Researcher: The target is a ubiquitin-like domain-containing protein from Blepharisma stoltei, possibly a single domain of it: MASVCFIFPNSSQKLEAEISGELTIRSVKQDLLSKRWPQDQISREKVDSLRFFCMGKELQDDQKLRDYSLPDTNVPIPIHVHIIKTSITRPESHGDGKWCCSCQMF

The starting design is a 72-residue minibinder: QRKIQRFVYETKSTIIYIIVDQDDGNIYILADAYNKKTKEFEISYTEEKKYPPEVTITIAGYTITLKVKKAN

The two are predicted to dock like this:
């Protein structure tokens, strides 16, 4: 188990968690979105993906937290969370200036 | 165009890790300062929408000036 602190750059909110070092970074991201997503963030339905940054490195989805040489700490290890929003293809609304609703692709 | 630059600065007491992440005209500067004596972190985050010639951050009592290169 590793003690971590998820840091959201557009919020002063910090989210502390105990995460198994055996989980892949992909699984940690899925757990954050599904079980721990802060309410002051954008809706999780609008999230395409997450990028994790820790101690000068971007954490890769197919690696485990224990694969990184983390220092001995007395506090939760900070993980910066960047949100990549879902890109929405809108039908023929550009140029006419009317964007009164979100037209999702079905 | 996405571009990541990594900087590491180490003093006797502190290691400062910096990422400059550029994505489509946005510049993100992420810093972690690890204190080797207390084994604690200080964090810093800066977001910039324009390409300044230099960006200055302050973390763990250090002032660090970064020369940000424009992504091609």

How does it sit?

Modeller: All structures and binding changes here are computed, with no measurement to confirm them. The binder lays its strands against the target. In strand 3, binder Leu30 rests on target Phe53, His80 and His82, while binder Asp32 hydrogen-bonds to target His80 and the Met55 backbone. Binder Asp21 forms a salt bridge with target Arg51, and strand 4 runs along the target loop from Pro71 to Val75.

Researcher: The first trial replaces binder Leu30 with Gln and Lys39 with Leu. Which way does affinity move?

Modeller: Sharply downward, by prediction. No reliable pose emerges. Gln puts a polar amide where Leu lay against target rings, while Leu39 cannot keep the lysine's salt bridge to target Asp72. Either replacement could be responsible.

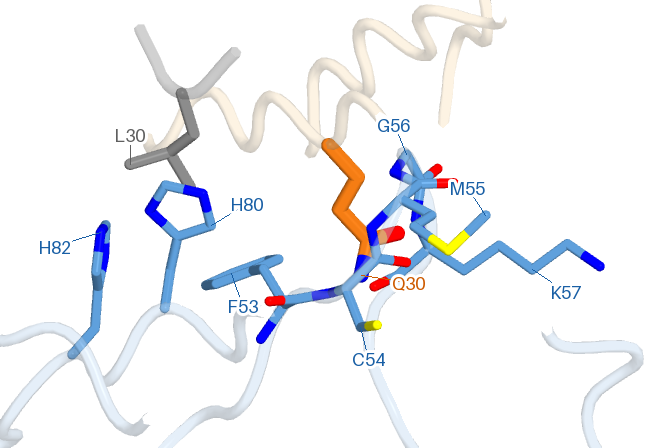
Leu30 to Gln, overlaid on the parent pose near target Phe53, His80 and His82, with the old side chain gray, the new one orange and target residues blue. These views use one predicted model apiece and draw its polar contacts as dashes; the description keeps to bonds found in a majority of the models.

Researcher: Is Asp32 to Tyr with Tyr45 to Met worse than the parent sequence, our best so far?

Modeller: Yes, it is predicted to be far worse. The complex has no dependable arrangement. A bulky ring may not fit where Asp32 makes its hydrogen bonds, but strand 4 also loses the Tyr45 ring that lay on target Pro9, so the cause is uncertain.

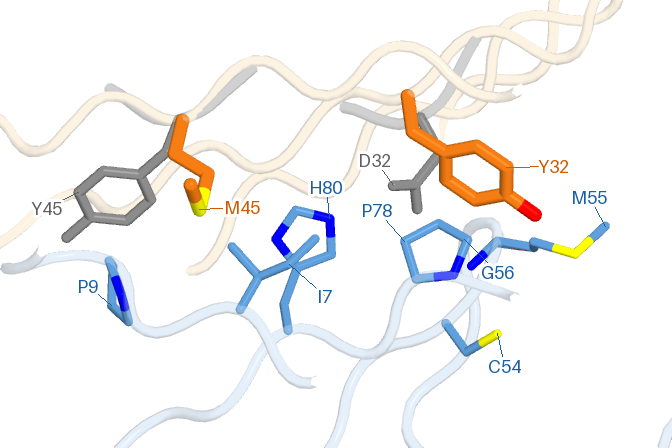
Asp32 to Tyr and Tyr45 to Met, overlaid on the parent pose near target Pro9, Met55 and His80.

Researcher: What do Arg2 to Glu and Asp21 to Glu do to binding?

Modeller: They leave predicted binding about unchanged. Binder Arg2, in a loop, sat against the like-charged target Arg51; Glu2 finds no lasting partner. In strand 2, the longer Glu21 keeps the salt bridge and adds a hydrogen bond to target His82, without evident benefit.

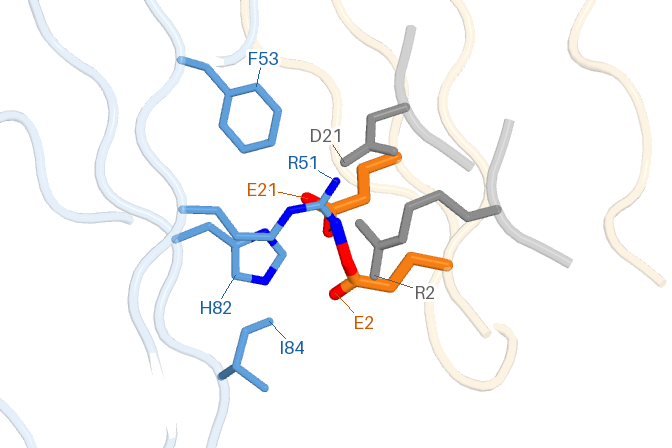
Arg2 to Glu and Asp21 to Glu, with target Arg51, Phe53 and His82.

Researcher: Where does Glu40 to Trp send affinity?

Modeller: It likely drops steeply. Binder Glu40, in strand 4, leans on target Val75, and with Trp no trustworthy pose is found. A large ring might seem to suit valine, but perhaps it lacks room. That lone contact does not explain the loss.

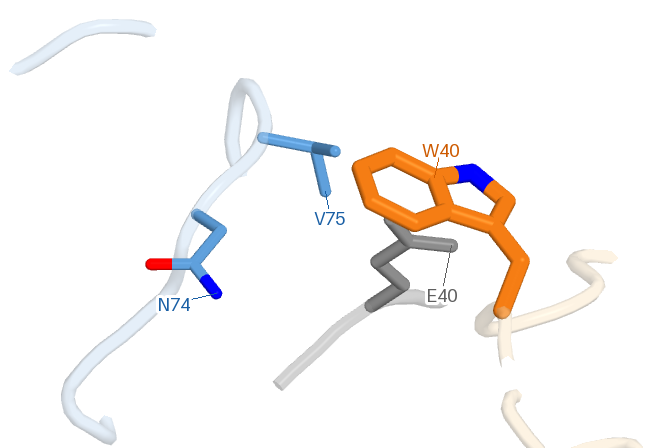
Glu40 to Trp, overlaid on the parent pose beside target Asn74 and Val75.

Researcher: Does Arg2 to Tyr with Tyr45 to Phe bind less well?

Modeller: No, the prediction is about equivalent. Tyr2 makes no consistent contact, and binder Phe45 covers target Pro9 as Tyr did, suggesting that the hydroxyl is dispensable.

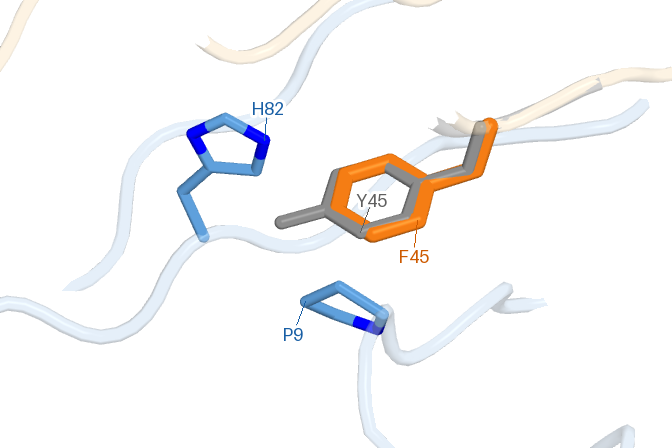
Tyr45 to Phe, with target Pro9 and His82.

Researcher: What is the effect of Tyr17 to His?

Modeller: Computed binding stays much the same. In strand 2, the smaller ring still touches target Met55, reaches Gly56 and hydrogen-bonds to the Met55 backbone. The pose shifts, though, and binder Leu30 leaves target His82, which may offset the gain.

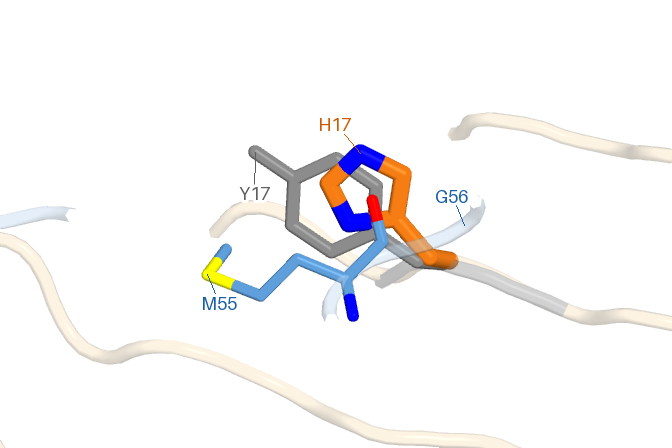
Tyr17 to His beside target Met55 and Gly56, with the old binder overlaid on the new pose.

Researcher: Which direction does Lys39 to Leu take on its own?

Modeller: Predicted affinity falls a long way. No credible pose remains. Lys39 touched target Asp72 and Thr73 and paired backbones with Asn74; a branched, greasy side chain may suit that polar loop poorly. This replacement is enough to account for the first trial, leaving Gln30 unjudged.

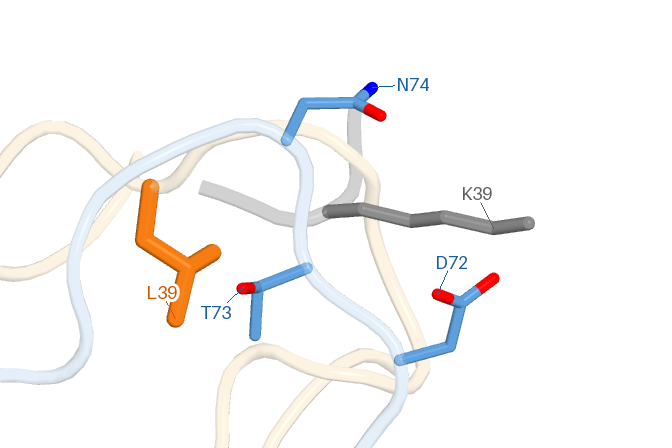
Lys39 to Leu, overlaid on the parent pose by target Asp72, Thr73 and Asn74.

Researcher: Is Arg2 to Glu with Lys39 to Asn worse than the parent sequence?

Modeller: No, it is expected to bind similarly. Glu2 again has no steady partner. Asn39 gives up the salt bridge and bonds through its backbone to target Thr73. Neighbouring loop contacts disappear, while binder Phe41 gains target Ile77. The salt bridge therefore looks optional, and its loss alone is unlikely to explain the Leu result.

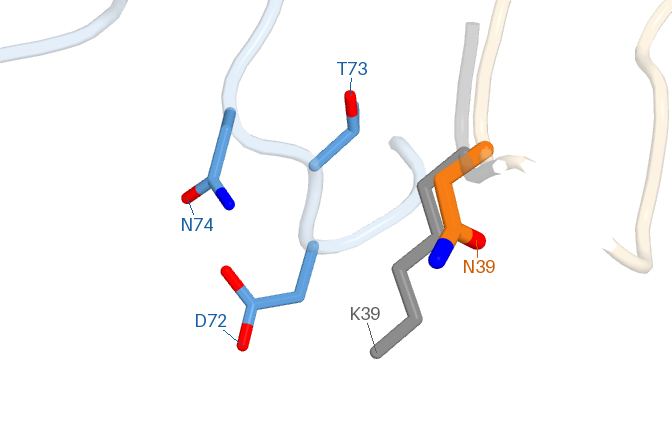
Lys39 to Asn, with target Asp72, Thr73 and Asn74.

Researcher: How do Arg2 to Pro and Leu30 to Lys affect binding?

Modeller: They severely impair it in the prediction. The binder finds no convincing placement. Burying a charge against target Phe53 and the histidines is plausibly costly, but Pro also constrains the binder's backbone, and the effects cannot be separated.

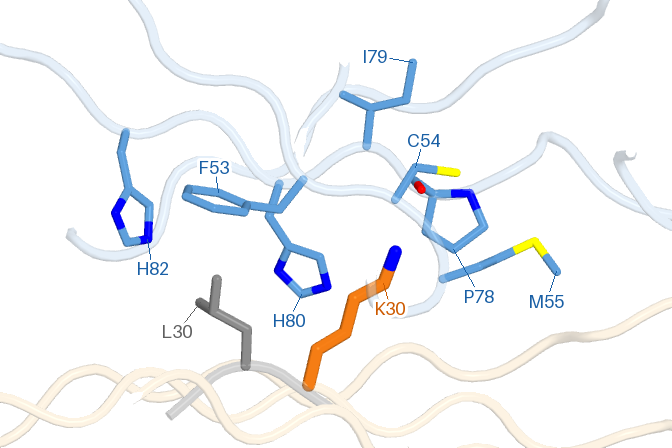
Leu30 to Lys, overlaid on the parent pose near target Phe53, His80 and His82.

Researcher: Does affinity rise or fall with Asp32 to Val and Tyr45 to Phe?

Modeller: It likely falls heavily. Again the pose is unresolved. Val cannot make the side-chain hydrogen bonds that Asp offers near target Met55 and His80. Since Phe45 was tolerated in an earlier pair, suspicion falls on position 32.

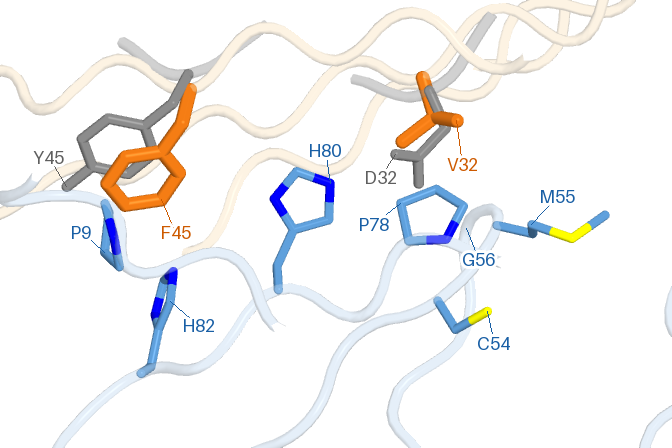
Asp32 to Val and Tyr45 to Phe, overlaid on the parent pose near target Pro9, Met55 and His80.

Researcher: Is Arg2 to Glu with Asp21 to Asn a weaker binder?

Modeller: No, it is modelled as roughly equal. Neutral Asn21 only grazes target Arg51, but binder Glu2 now takes over the salt bridge. An acid from either position may serve.

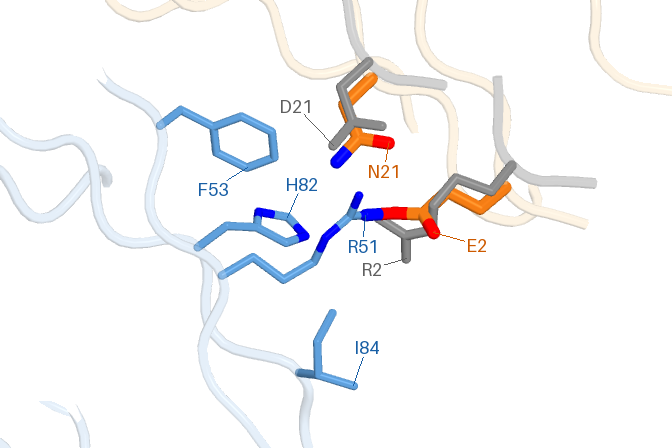
Arg2 to Glu and Asp21 to Asn, with target Arg51, Phe53 and His82.

Researcher: What does Leu30 to Phe do?

Modeller: It enhances predicted binding. Phe meets the same target Phe53, His80 and His82, the pose shifts, and binder Ala31 gains a backbone hydrogen bond to target His80. A broad, flat ring probably fits this aromatic patch better than Leu. This variant becomes the parent sequence.

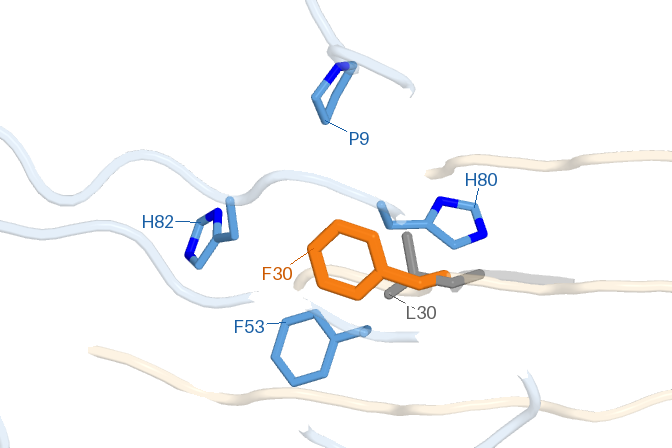
Leu30 to Phe, with target Phe53, His80 and His82.

Researcher: From that parent sequence, which way does Tyr17 to Phe shift affinity?

Modeller: Neither way; it is likely about unchanged. Both rings lie on target Met55 and Gly56, with some contacts rearranging elsewhere. Together with His17, this suggests that several kinds of ring will do.

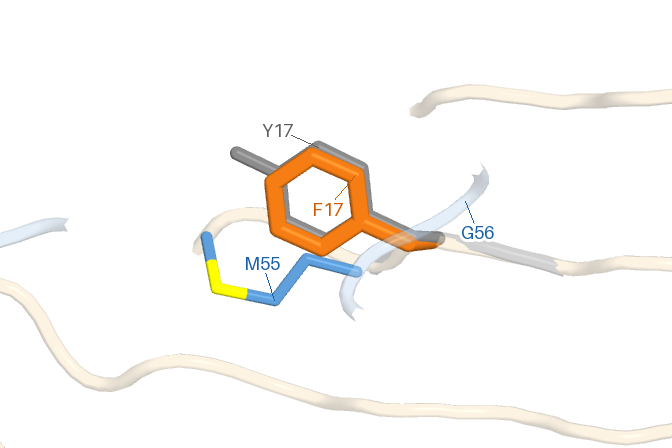
Tyr17 to Phe beside target Met55 and Gly56, with the old binder overlaid on the new pose.

Researcher: Is Tyr34 to Trp worse at binding?

Modeller: Yes, far worse by prediction. In strand 3, Tyr34 rested on target Pro71 and hydrogen-bonded to the Asp72 backbone; Trp touches Thr73 instead. Despite new contacts elsewhere, binder Tyr17 loses target Met55 and binder Asp21 loses its salt bridge. The larger ring may unsettle the wider interface.

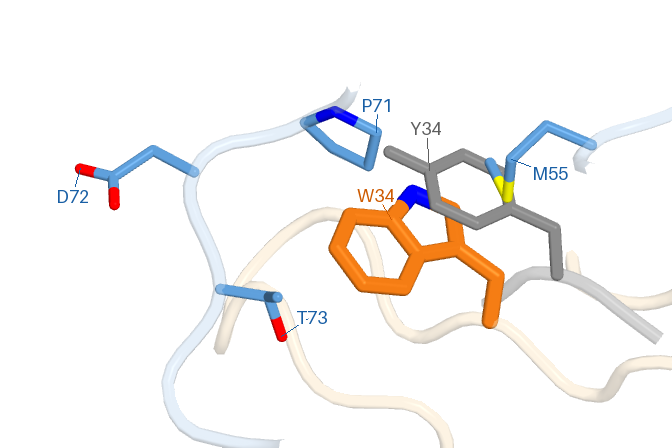
Tyr34 to Trp near target Pro71, Asp72 and Thr73, with the old binder overlaid on the new pose.

Researcher: What happens to binding with Ile4 to Leu?

Modeller: It is predicted to weaken greatly. Both loop side chains merely brush target Arg51 and Glu58, Ile also skimming Phe53, so local contacts explain little. The pose moves, however, and binder Phe30 loses target His82, while binder Ala31 and Asp32 lose their bonds to target His80 and Met55 respectively. Ile's branching may help position the binder.

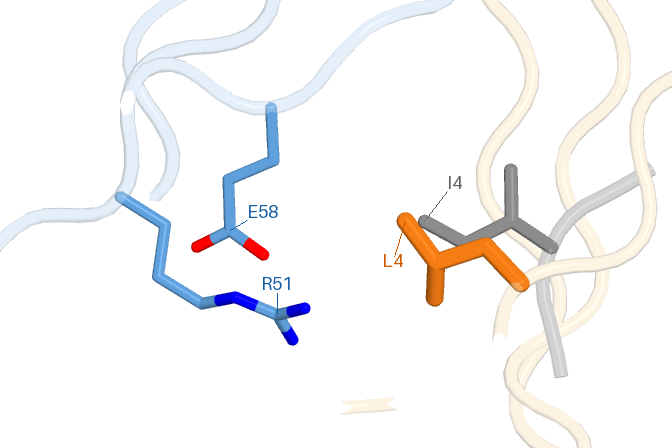
Ile4 to Leu near target Arg51 and Glu58, with the old binder overlaid on the new pose.

Researcher: Where do Lys39 to His and Ile43 to His take affinity?

Modeller: Computed affinity stays about level. His39 hardly meets the target loop. In strand 4, His43 keeps target Ile7 but trades Pro78 and His80 for a hydrogen bond to Lys14. The pose shifts and binder Phe41 gains target Ile77, so gains and losses may balance.

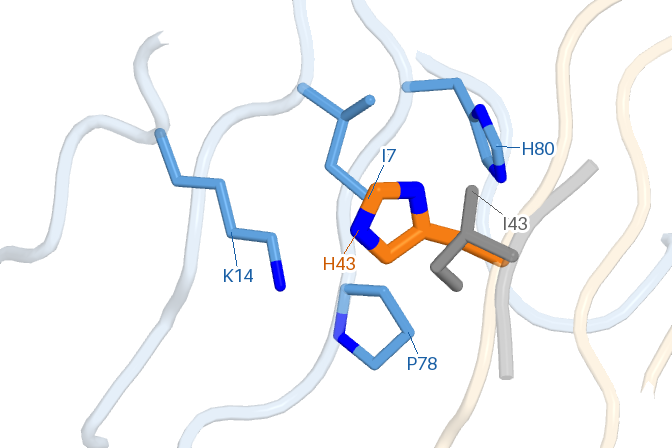
Ile43 to His, with target Ile7, Lys14, Pro78 and His80.

Researcher: Is Ile19 to Ala with Lys39 to Gly worse than the parent sequence?

Modeller: No, it is predicted to be better, and both replacements are kept. In strand 2, Ala19 retains target Gly56 but releases Phe53 and Lys57. Gly39 exchanges the lysine's contacts for a backbone hydrogen bond to target Thr73. Binder Arg6 moves its hydrogen bond from the target's Gly56 backbone to that of Met55. Smaller side chains may let the surfaces settle together, though neither replacement can be credited alone.

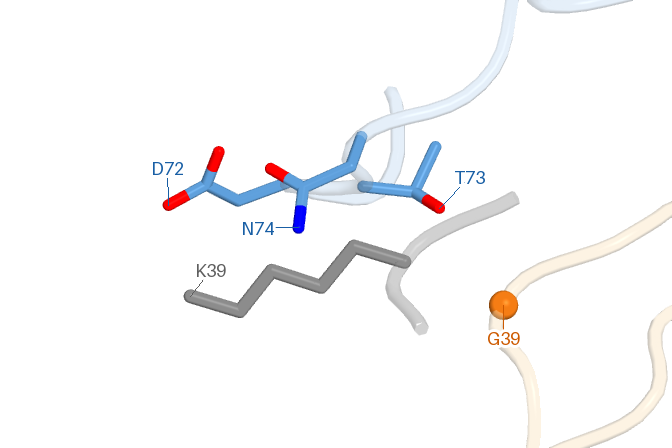
Lys39 to Gly, with target Asp72, Thr73 and Asn74.

Researcher: Which design is best overall?

Modeller: The one carrying Leu30 to Phe, Ile19 to Ala and Lys39 to Gly: QRKIQRFVYETKSTIIYIAVDQDDGNIYIFADAYNKKTGEFEISYTEEKKYPPEVTITIAGYTITLKVKKAN

It is predicted to bind far better than the start, with a confidently modelled interface. Binder residues 63 to 71 also pair backbones with the target's tail, Lys98 to Phe106, though no trial directly replaces them.

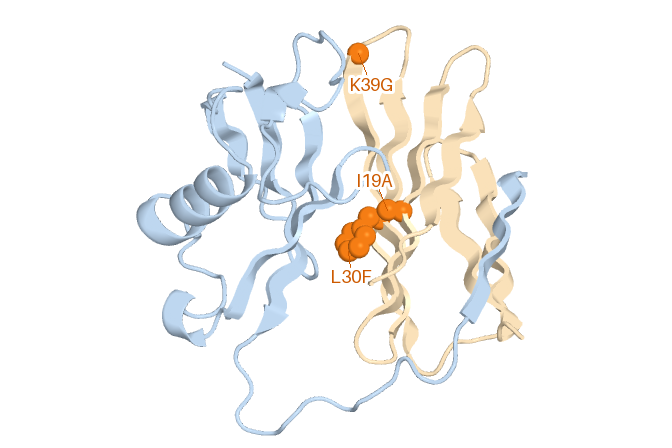
The whole final complex, with the target pale blue, the binder pale orange and side chains that differ from the start as orange spheres.

Researcher: What does this target want from a binder?

Modeller: The predictions favor Phe at binder position 30, against target Phe53, His80 and His82, and Asp at 32, hydrogen-bonding to target His80 and the Met55 backbone. They favor keeping Ile4, Tyr34 and Glu40, with the small Ala19 and Gly39 taken as a pair. The best design also retains rings at 17, 41 and 45 over target Met55 and nearby prolines, an acid near target Arg51, and a strand alongside the target's tail.

They disfavor Leu at binder positions 4 and 39 and Trp at 34 and 40. Less certainly, since these replacements come only in pairs, they disfavor Tyr or Val at 32 and Lys at 30. Added bulk appears to pay on the target's aromatic patch, while beside its loop from Pro71 to Val75, new greasy side chains are best avoided.